Substitutions in a minibinder against a Rotaria EF1B exchange domain protein

Target, a Rotaria protein containing the guanine nucleotide exchange domain of translation elongation factor EF1B beta/delta: MADNTSSVQSPAASSPGSAAVDKSIIVFDIKPWDLETDMQELEKNIRSIETDGLIWGASQLVPVAYGVQKLQISCVIEDDKVGVDFLEEHIMEFENDVQSVDIVSFQKI

Starting binder, 94 residues: SDELAERMERLLDEYERRYPGYARYFRIMRGAHRALEPGPERAEFLRWLLNPLERASEAARRAREAGESPEEALDREPGRDLMRVVRRIYEALQ

Computed backbone of the complex, before any changes:
């Protein structure tokens, strides 16, 4: 029941001007080991990383060179709940598919 | 950047000396990055290619320092992934 929190649904029901949770948007570049990696399955695996305060966003495949592609994917994190290091570590745990992860941008929103 | 290209050249020189049976593959890697114009595309490709090469080199170095077989350490590392990458670049350049 998403709306049973009181229907006076000012998101900042409390502190005006500073009631919002601090959030950031991060864009990652995720590179595979080789050209035979199933990039759609890789994306599915990345999106399976779940933790409170993390929402995955849009993605695209971007050419690197010689047919190599990288997965460029965004997410929004609640700064107090999700660390960038946590995300990088979990992405790298797919070590048979993921060669590297790089932060393309990291901006407070 | 030029710094990444210099690192690649030095590493490939080392690998050609250490692994002469694979010299043609290292020459292919050398040709592939040199064919790209200096700039962000080449730098990204170099970083992607350098990653497995440097990991393999470090694994071999650590094995030698520990008195272990560097060749067996390389078999445990993503050295097989490196050879798949090299083969695919070779095929793309044909």

The site comprised strands and loops of the target. Its strands presented Lys31 and Lys70 alongside Asp29, Val64, Ala65, Val68 and Gln99. One loop carried Trp33, Asp34, Leu35 and Glu36, and another carried Tyr66. The binder met this surface with helices 2, 3 and 5 and a loop. All structures and effects described here were computed, by predicting each complex and assessing its interface, and none was measured.

1. The first design made the binder substitutions A35D+E44K. Ala35 in helix 2 had grazed target Tyr66, while Glu44 in helix 3 had formed salt bridges with target Lys31 and Lys70 and rested against Val64, near Asp29. The pair was predicted to compromise affinity severely, so the start remained the running best. No reliable complex emerged, plausibly because a positive charge now faced the target's lysines.

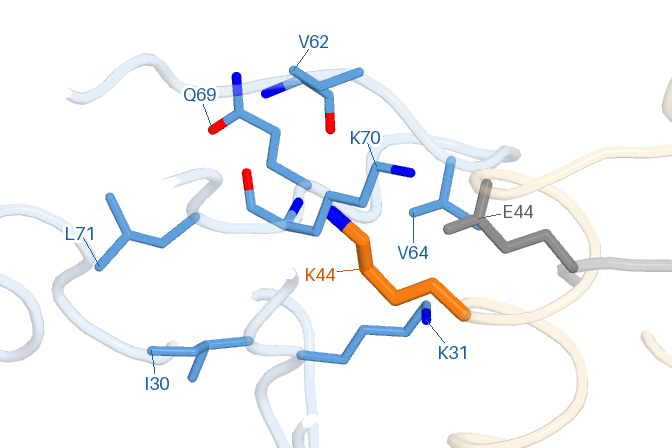
E44K is overlaid on the earlier pose, with the old side chain gray, the new one orange, and target residues including Lys31, Val64 and Lys70 blue. These views use one predicted model apiece and draw its polar contacts as dashes; the description keeps to bonds found in a majority of the models.

2. E44M+N51L replaced the same glutamate along with Asn51, which had lain against target Gln99. For this binder, the change was expected to hinder binding greatly. The binder could not be placed with confidence. Methionine cannot form salt bridges, although the loss of the Asn51 amide may also have mattered.

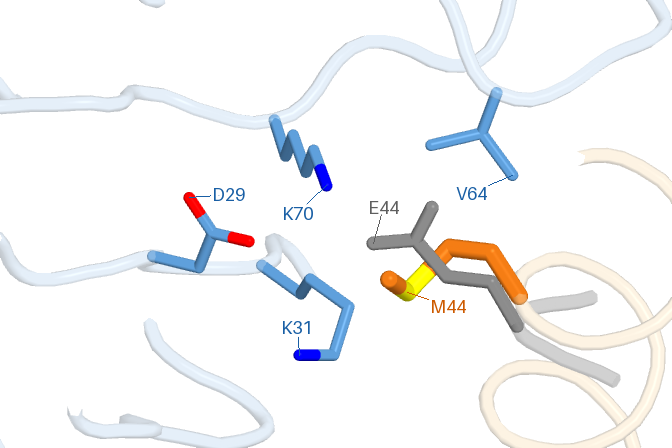
E44M is shown with target Asp29, Lys31, Val64 and Lys70.

3. E44Y+P78F+R87K altered the bridging glutamate and two helix 5 residues: Pro78, which had no consistent target contact, and Arg87, which had brushed target Glu36. Modelled affinity stood below that of the running best. The binding geometry was uncertain, but a neutral aromatic ring presumably complemented the target's lysines less well than a carboxylate.

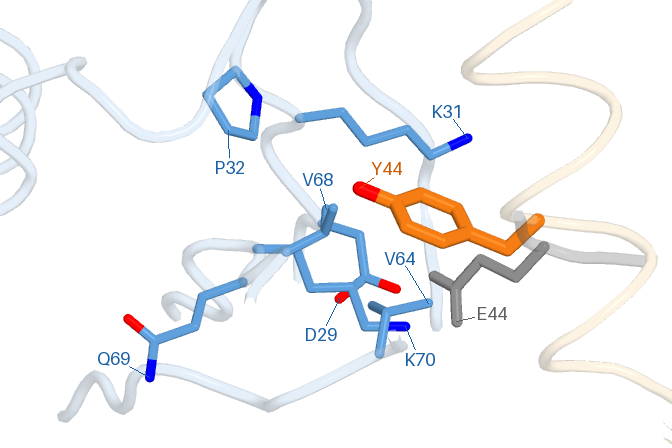
E44Y appears among target Lys31, Val64, Val68 and Lys70.

4. E44L+R84K changed Glu44, the partner of the target's lysines, and Arg84 in helix 5, which had formed a salt bridge with target Asp34. The substitutions sharply compromised predicted affinity. No dependable arrangement was found. Since position 84 stayed positive, the lost acid was the likelier cause.

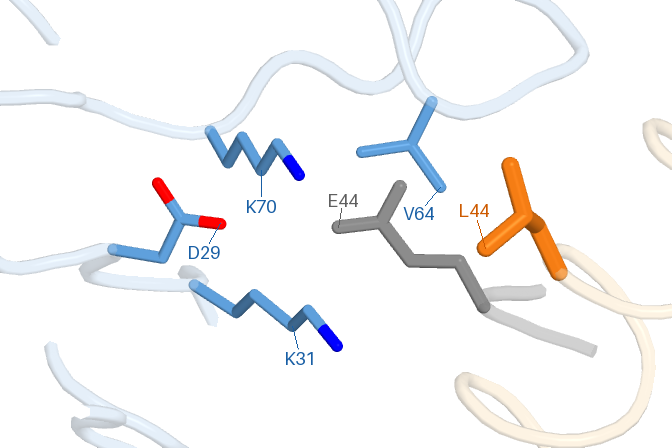
E44L is drawn beside target Asp29, Lys31, Val64 and Lys70.

5. W48R+P78V replaced the noncontacting Pro78 and Trp48 of helix 3. The tryptophan had nestled against target Lys31, Val68 and Gln99 and hydrogen-bonded to the backbone of target Pro32. The pair was computed to hinder binding strongly. The complex was unresolved; arginine probably fitted the ring's place poorly and brought positive charge near target Lys31.

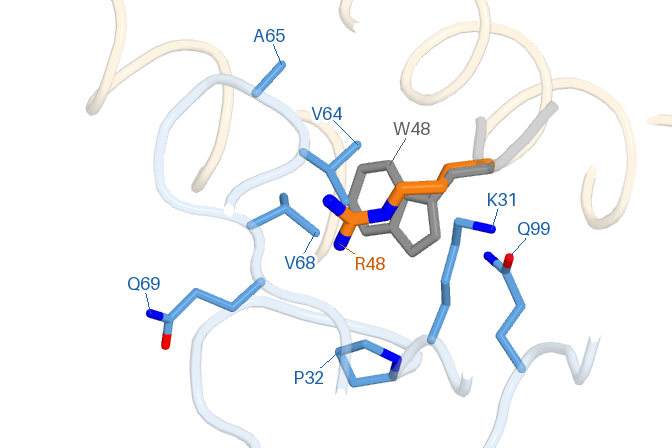
W48R is overlaid on the earlier pose near target Lys31, Pro32, Val68 and Gln99.

6. E44D+F45Y shortened the acid facing the target's lysines and added a hydroxyl to Phe45, which had leaned on target Ala65 and Tyr66. Predicted affinity fell below that of the running best. Without a trustworthy structure, the loss could not be assigned to either conservative substitution.

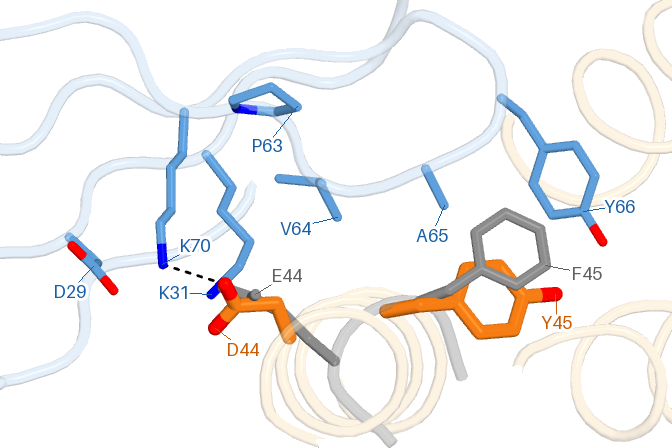
E44D+F45Y is shown with target Lys31, Ala65, Tyr66 and Lys70.

7. E44D+W48F+R84E changed the residues that had engaged, respectively, the target's lysines, its Pro32 backbone and its Asp34. The combination greatly compromised computed affinity. No clear binding mode remained. Phenylalanine lacks the indole hydrogen bond donor, and Glu84 would face an acid, so either could have contributed.

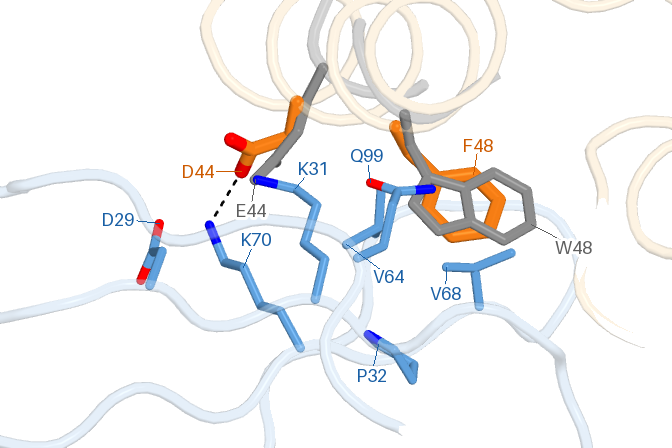
W48F+E44D appears with target Lys31, Pro32, Lys70 and Gln99.

8. L36V+E44R shortened a loop leucine that had touched target Tyr66 and reversed the charge facing target Lys31 and Lys70. For this binder, the pair was predicted to hinder binding severely. Its placement was unreliable, consistent with repulsion between Arg44 and those lysines.

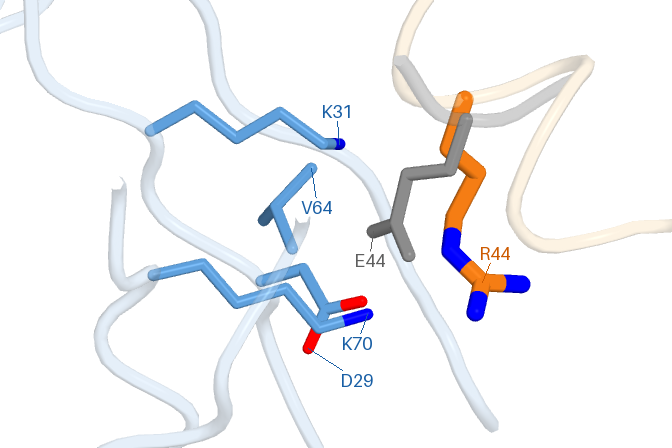
E44R is drawn with target Asp29, Lys31, Val64 and Lys70.

9. P52L+S57H altered helix 3, where Pro52 had rested on target Trp33 and Ser57 had made no lasting contact. Predicted affinity stood far above that of the starting design, and this became the running best. Leu52 still met target Trp33, while His57 stayed off the interface. In helix 5, Val85 shifted from target Asp34 to Leu35, Asp81 settled against target Asp34, and Arg88 reached target Tyr66. Leucine may have covered the indole better and regularized the helix, although it was not tested alone.

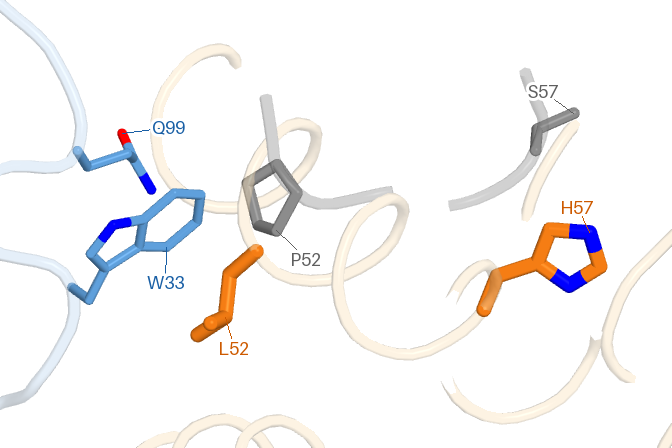
P52L+S57H is shown with target Trp33 and Gln99.

10. A32V+N51L+L52Y was built on that design. Ala32 had touched target Tyr66 and made a backbone hydrogen bond to it, Asn51 had hydrogen-bonded to target Gln99, and Leu52 had met target Trp33. The substitutions heavily compromised modelled affinity. No credible complex formed, perhaps because of crowding at the target's aromatic residues or loss of the amide's hydrogen bond.

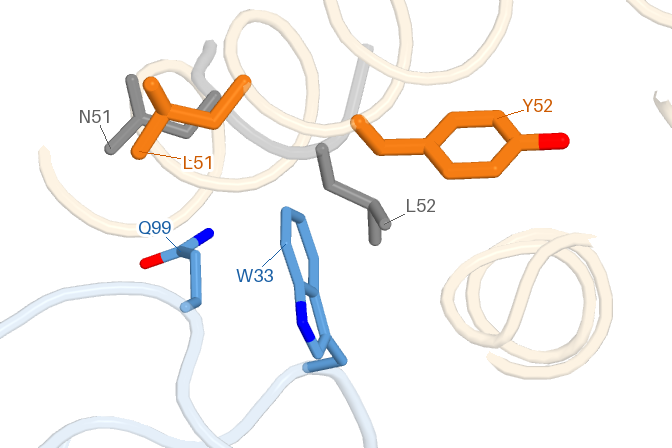
N51L+L52Y appears beside target Trp33 and Gln99.

11. W48F+L52V reduced the tryptophan that had bonded to target Pro32 and the leucine on target Trp33. The pair was expected to hinder binding greatly. The binder's position was undetermined, but the smaller side chains plausibly left this patch underfilled.

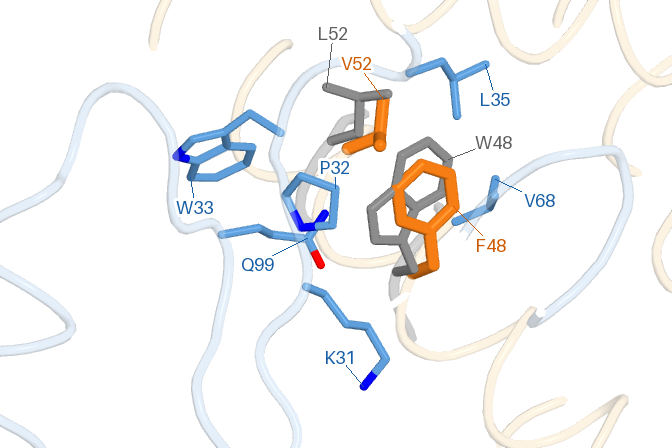
W48F+L52V is drawn with target Lys31, Pro32, Trp33 and Val68.

12. W48R+N51D+P78V replaced Trp48 and Asn51, both partners of target Gln99, and the noncontacting Pro78. Computed affinity stood far below that of the running best. No reliable structure resulted, and as in design 5, removal of the indole was a likely cause.

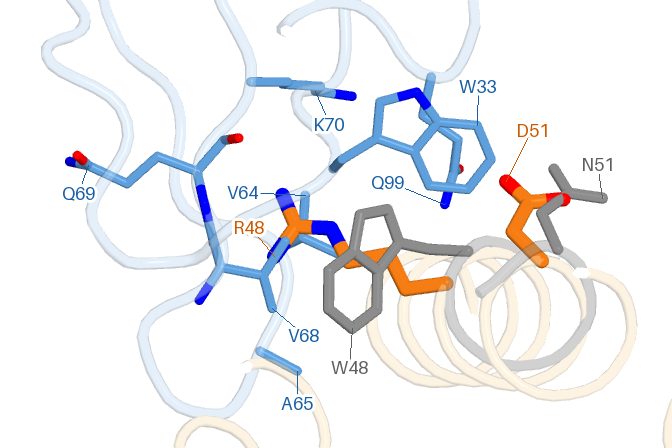
W48R+N51D is overlaid on the earlier pose near target Trp33, Val68 and Gln99.

13. L36P+R55V changed Leu36, which had contacted target Tyr66, and Arg55 in helix 3, which had lain against target Trp33. The substitutions severely compromised predicted affinity. Val55 still touched target Trp33 and Phe45 gained target Val68, but Pro36 had no stable contact. Binder Ala32 and Arg88 stopped packing against target Tyr66, and Arg84 lost a salt bridge to target Glu36. Proline may have reshaped the loop and loosened the enclosure of the tyrosine.

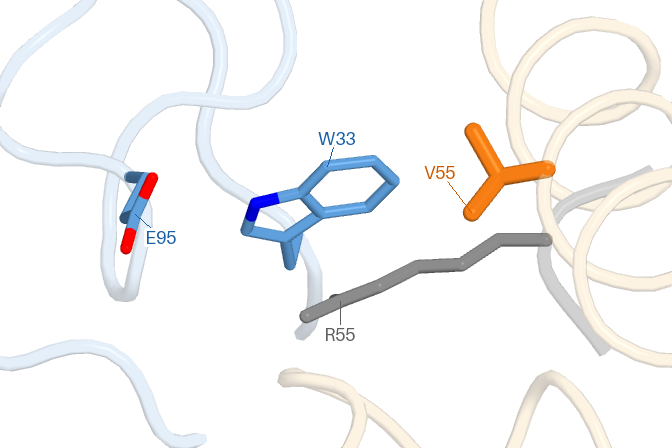
R55V is shown with target Trp33 and Glu95.

14. E44K+I89V replaced the acid paired with the target's lysines and trimmed Ile89 in helix 5, which had touched target Tyr66. For this binder, the change was modelled to hinder binding strongly. The complex was poorly defined, and charge repulsion again offered an explanation.

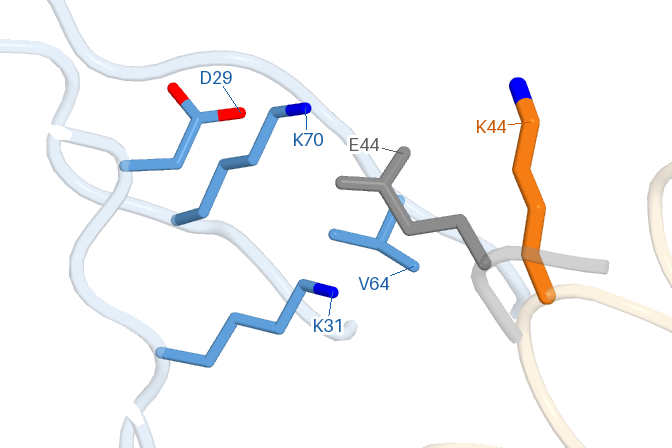
E44K appears with target Asp29, Lys31, Val64 and Lys70.

15. E41R+I89M changed Glu41, a helix 3 residue without a regular target partner, and the isoleucine beside target Tyr66. Predicted affinity stood above that of the running best, and both substitutions were kept. Met89 retained the tyrosine contact, and Arg41 only skimmed target Val64. Binder Leu36 gained target Ala65, and Phe45 gained target Val68. Flexible methionine may have eased packing around the ring, though its share could not be isolated.

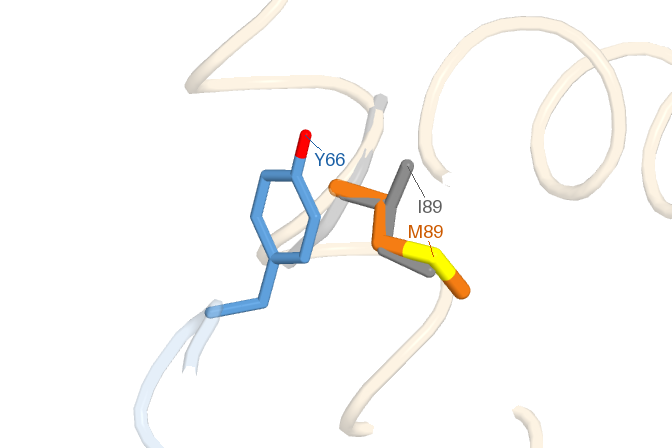
I89M is drawn beside target Tyr66.

16. E44D+R55K+D81A altered the acid bridging the target's lysines, the arginine on target Trp33, and Asp81, which had pressed against the like-charged target Asp34. The combination boosted predicted affinity and became the running best. Asp44 kept the salt bridges, Lys55 stayed on target Trp33, and Ala81 touched target Asp34. Binder Arg84 moved its packing from target Asp34 to Leu35, and Phae45 left target Val68. Relief of repulsion at position 81 was a plausible source of the gain. Aspartate at 44, also present in designs 6 and 7, was evidently acceptable in this setting.

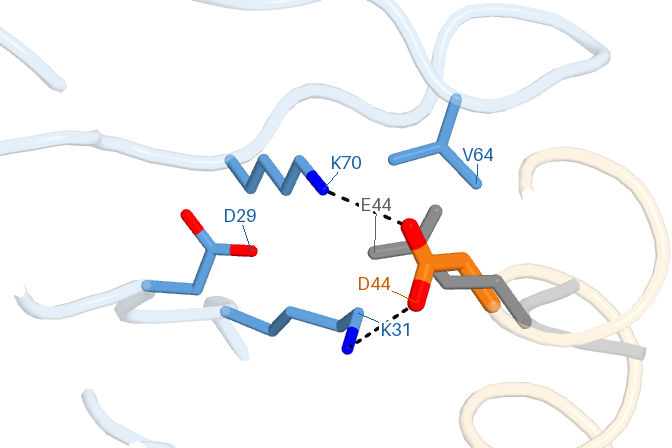
E44D is shown with target Asp29, Lys31, Val64 and Lys70.

17. R42A+D44F+V85L replaced the noncontacting Arg42, the bridging Asp44, and Val85, which had rested on target Leu35. The set was predicted to hinder binding greatly. Ala42 remained off the interface and Leu85 kept its partner. Phe44 lay against target Lys31, Val64 and Lys70 without salt bridges, and Arg84 lost target Leu35. Packing apparently could not replace charge pairing.

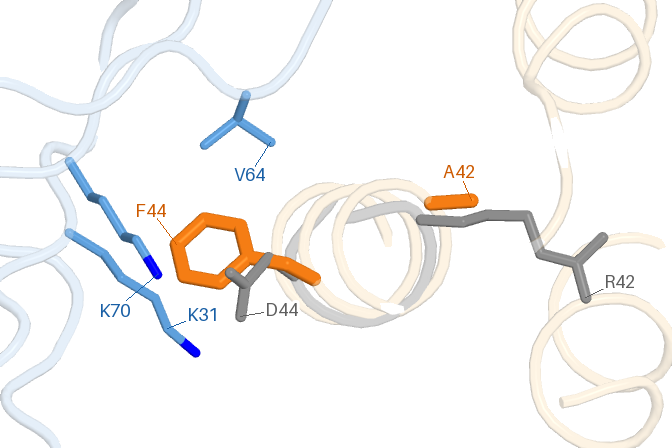
D44F+R42A appears with target Lys31, Val64 and Lys70.

Design 16 was the overall best, with a confidently modelled interface and predicted affinity far above the start. It carried E41R+E44D+P52L+R55K+S57H+D81A+I89M.

Final binder: SDELAERMERLLDEYERRYPGYARYFRIMRGAHRALEPGPRRADFLRWLLNLLEKAHEAARRAREAGESPEEALDREPGRALMRVVRRMYEALQ

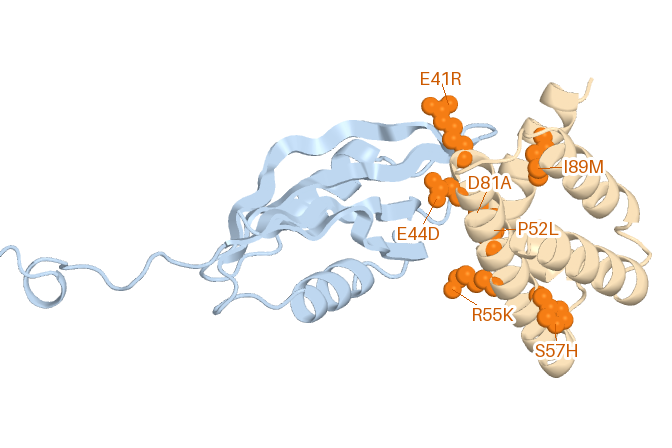
The final complex shows the target in pale blue and the binder in pale orange, with side chains that differ from the start as orange spheres.

The predictions favored an acid, glutamate or aspartate, at binder position 44 to pair with target Lys31 and Lys70. They also favored Trp48 to pack beside those strands and bond to target Pro32, Asn51 at target Gln99, and Leu52 with a long side chain at 55 against target Trp33. Target Tyr66 was best enclosed by binder Ala32, Leu36, Phe45, Arg88 and Met89. At the target's Asp34 to Glu36 loop, the preferred binder offered a small neutral residue at 81, arginine at 84 and valine at 85.

Because substitutions always came in groups, these preferences remained inferences. The predictions disfavored designs that made position 44 neutral or positive, replaced Trp48 or Asn51, put proline at 36, or placed an acid at 84.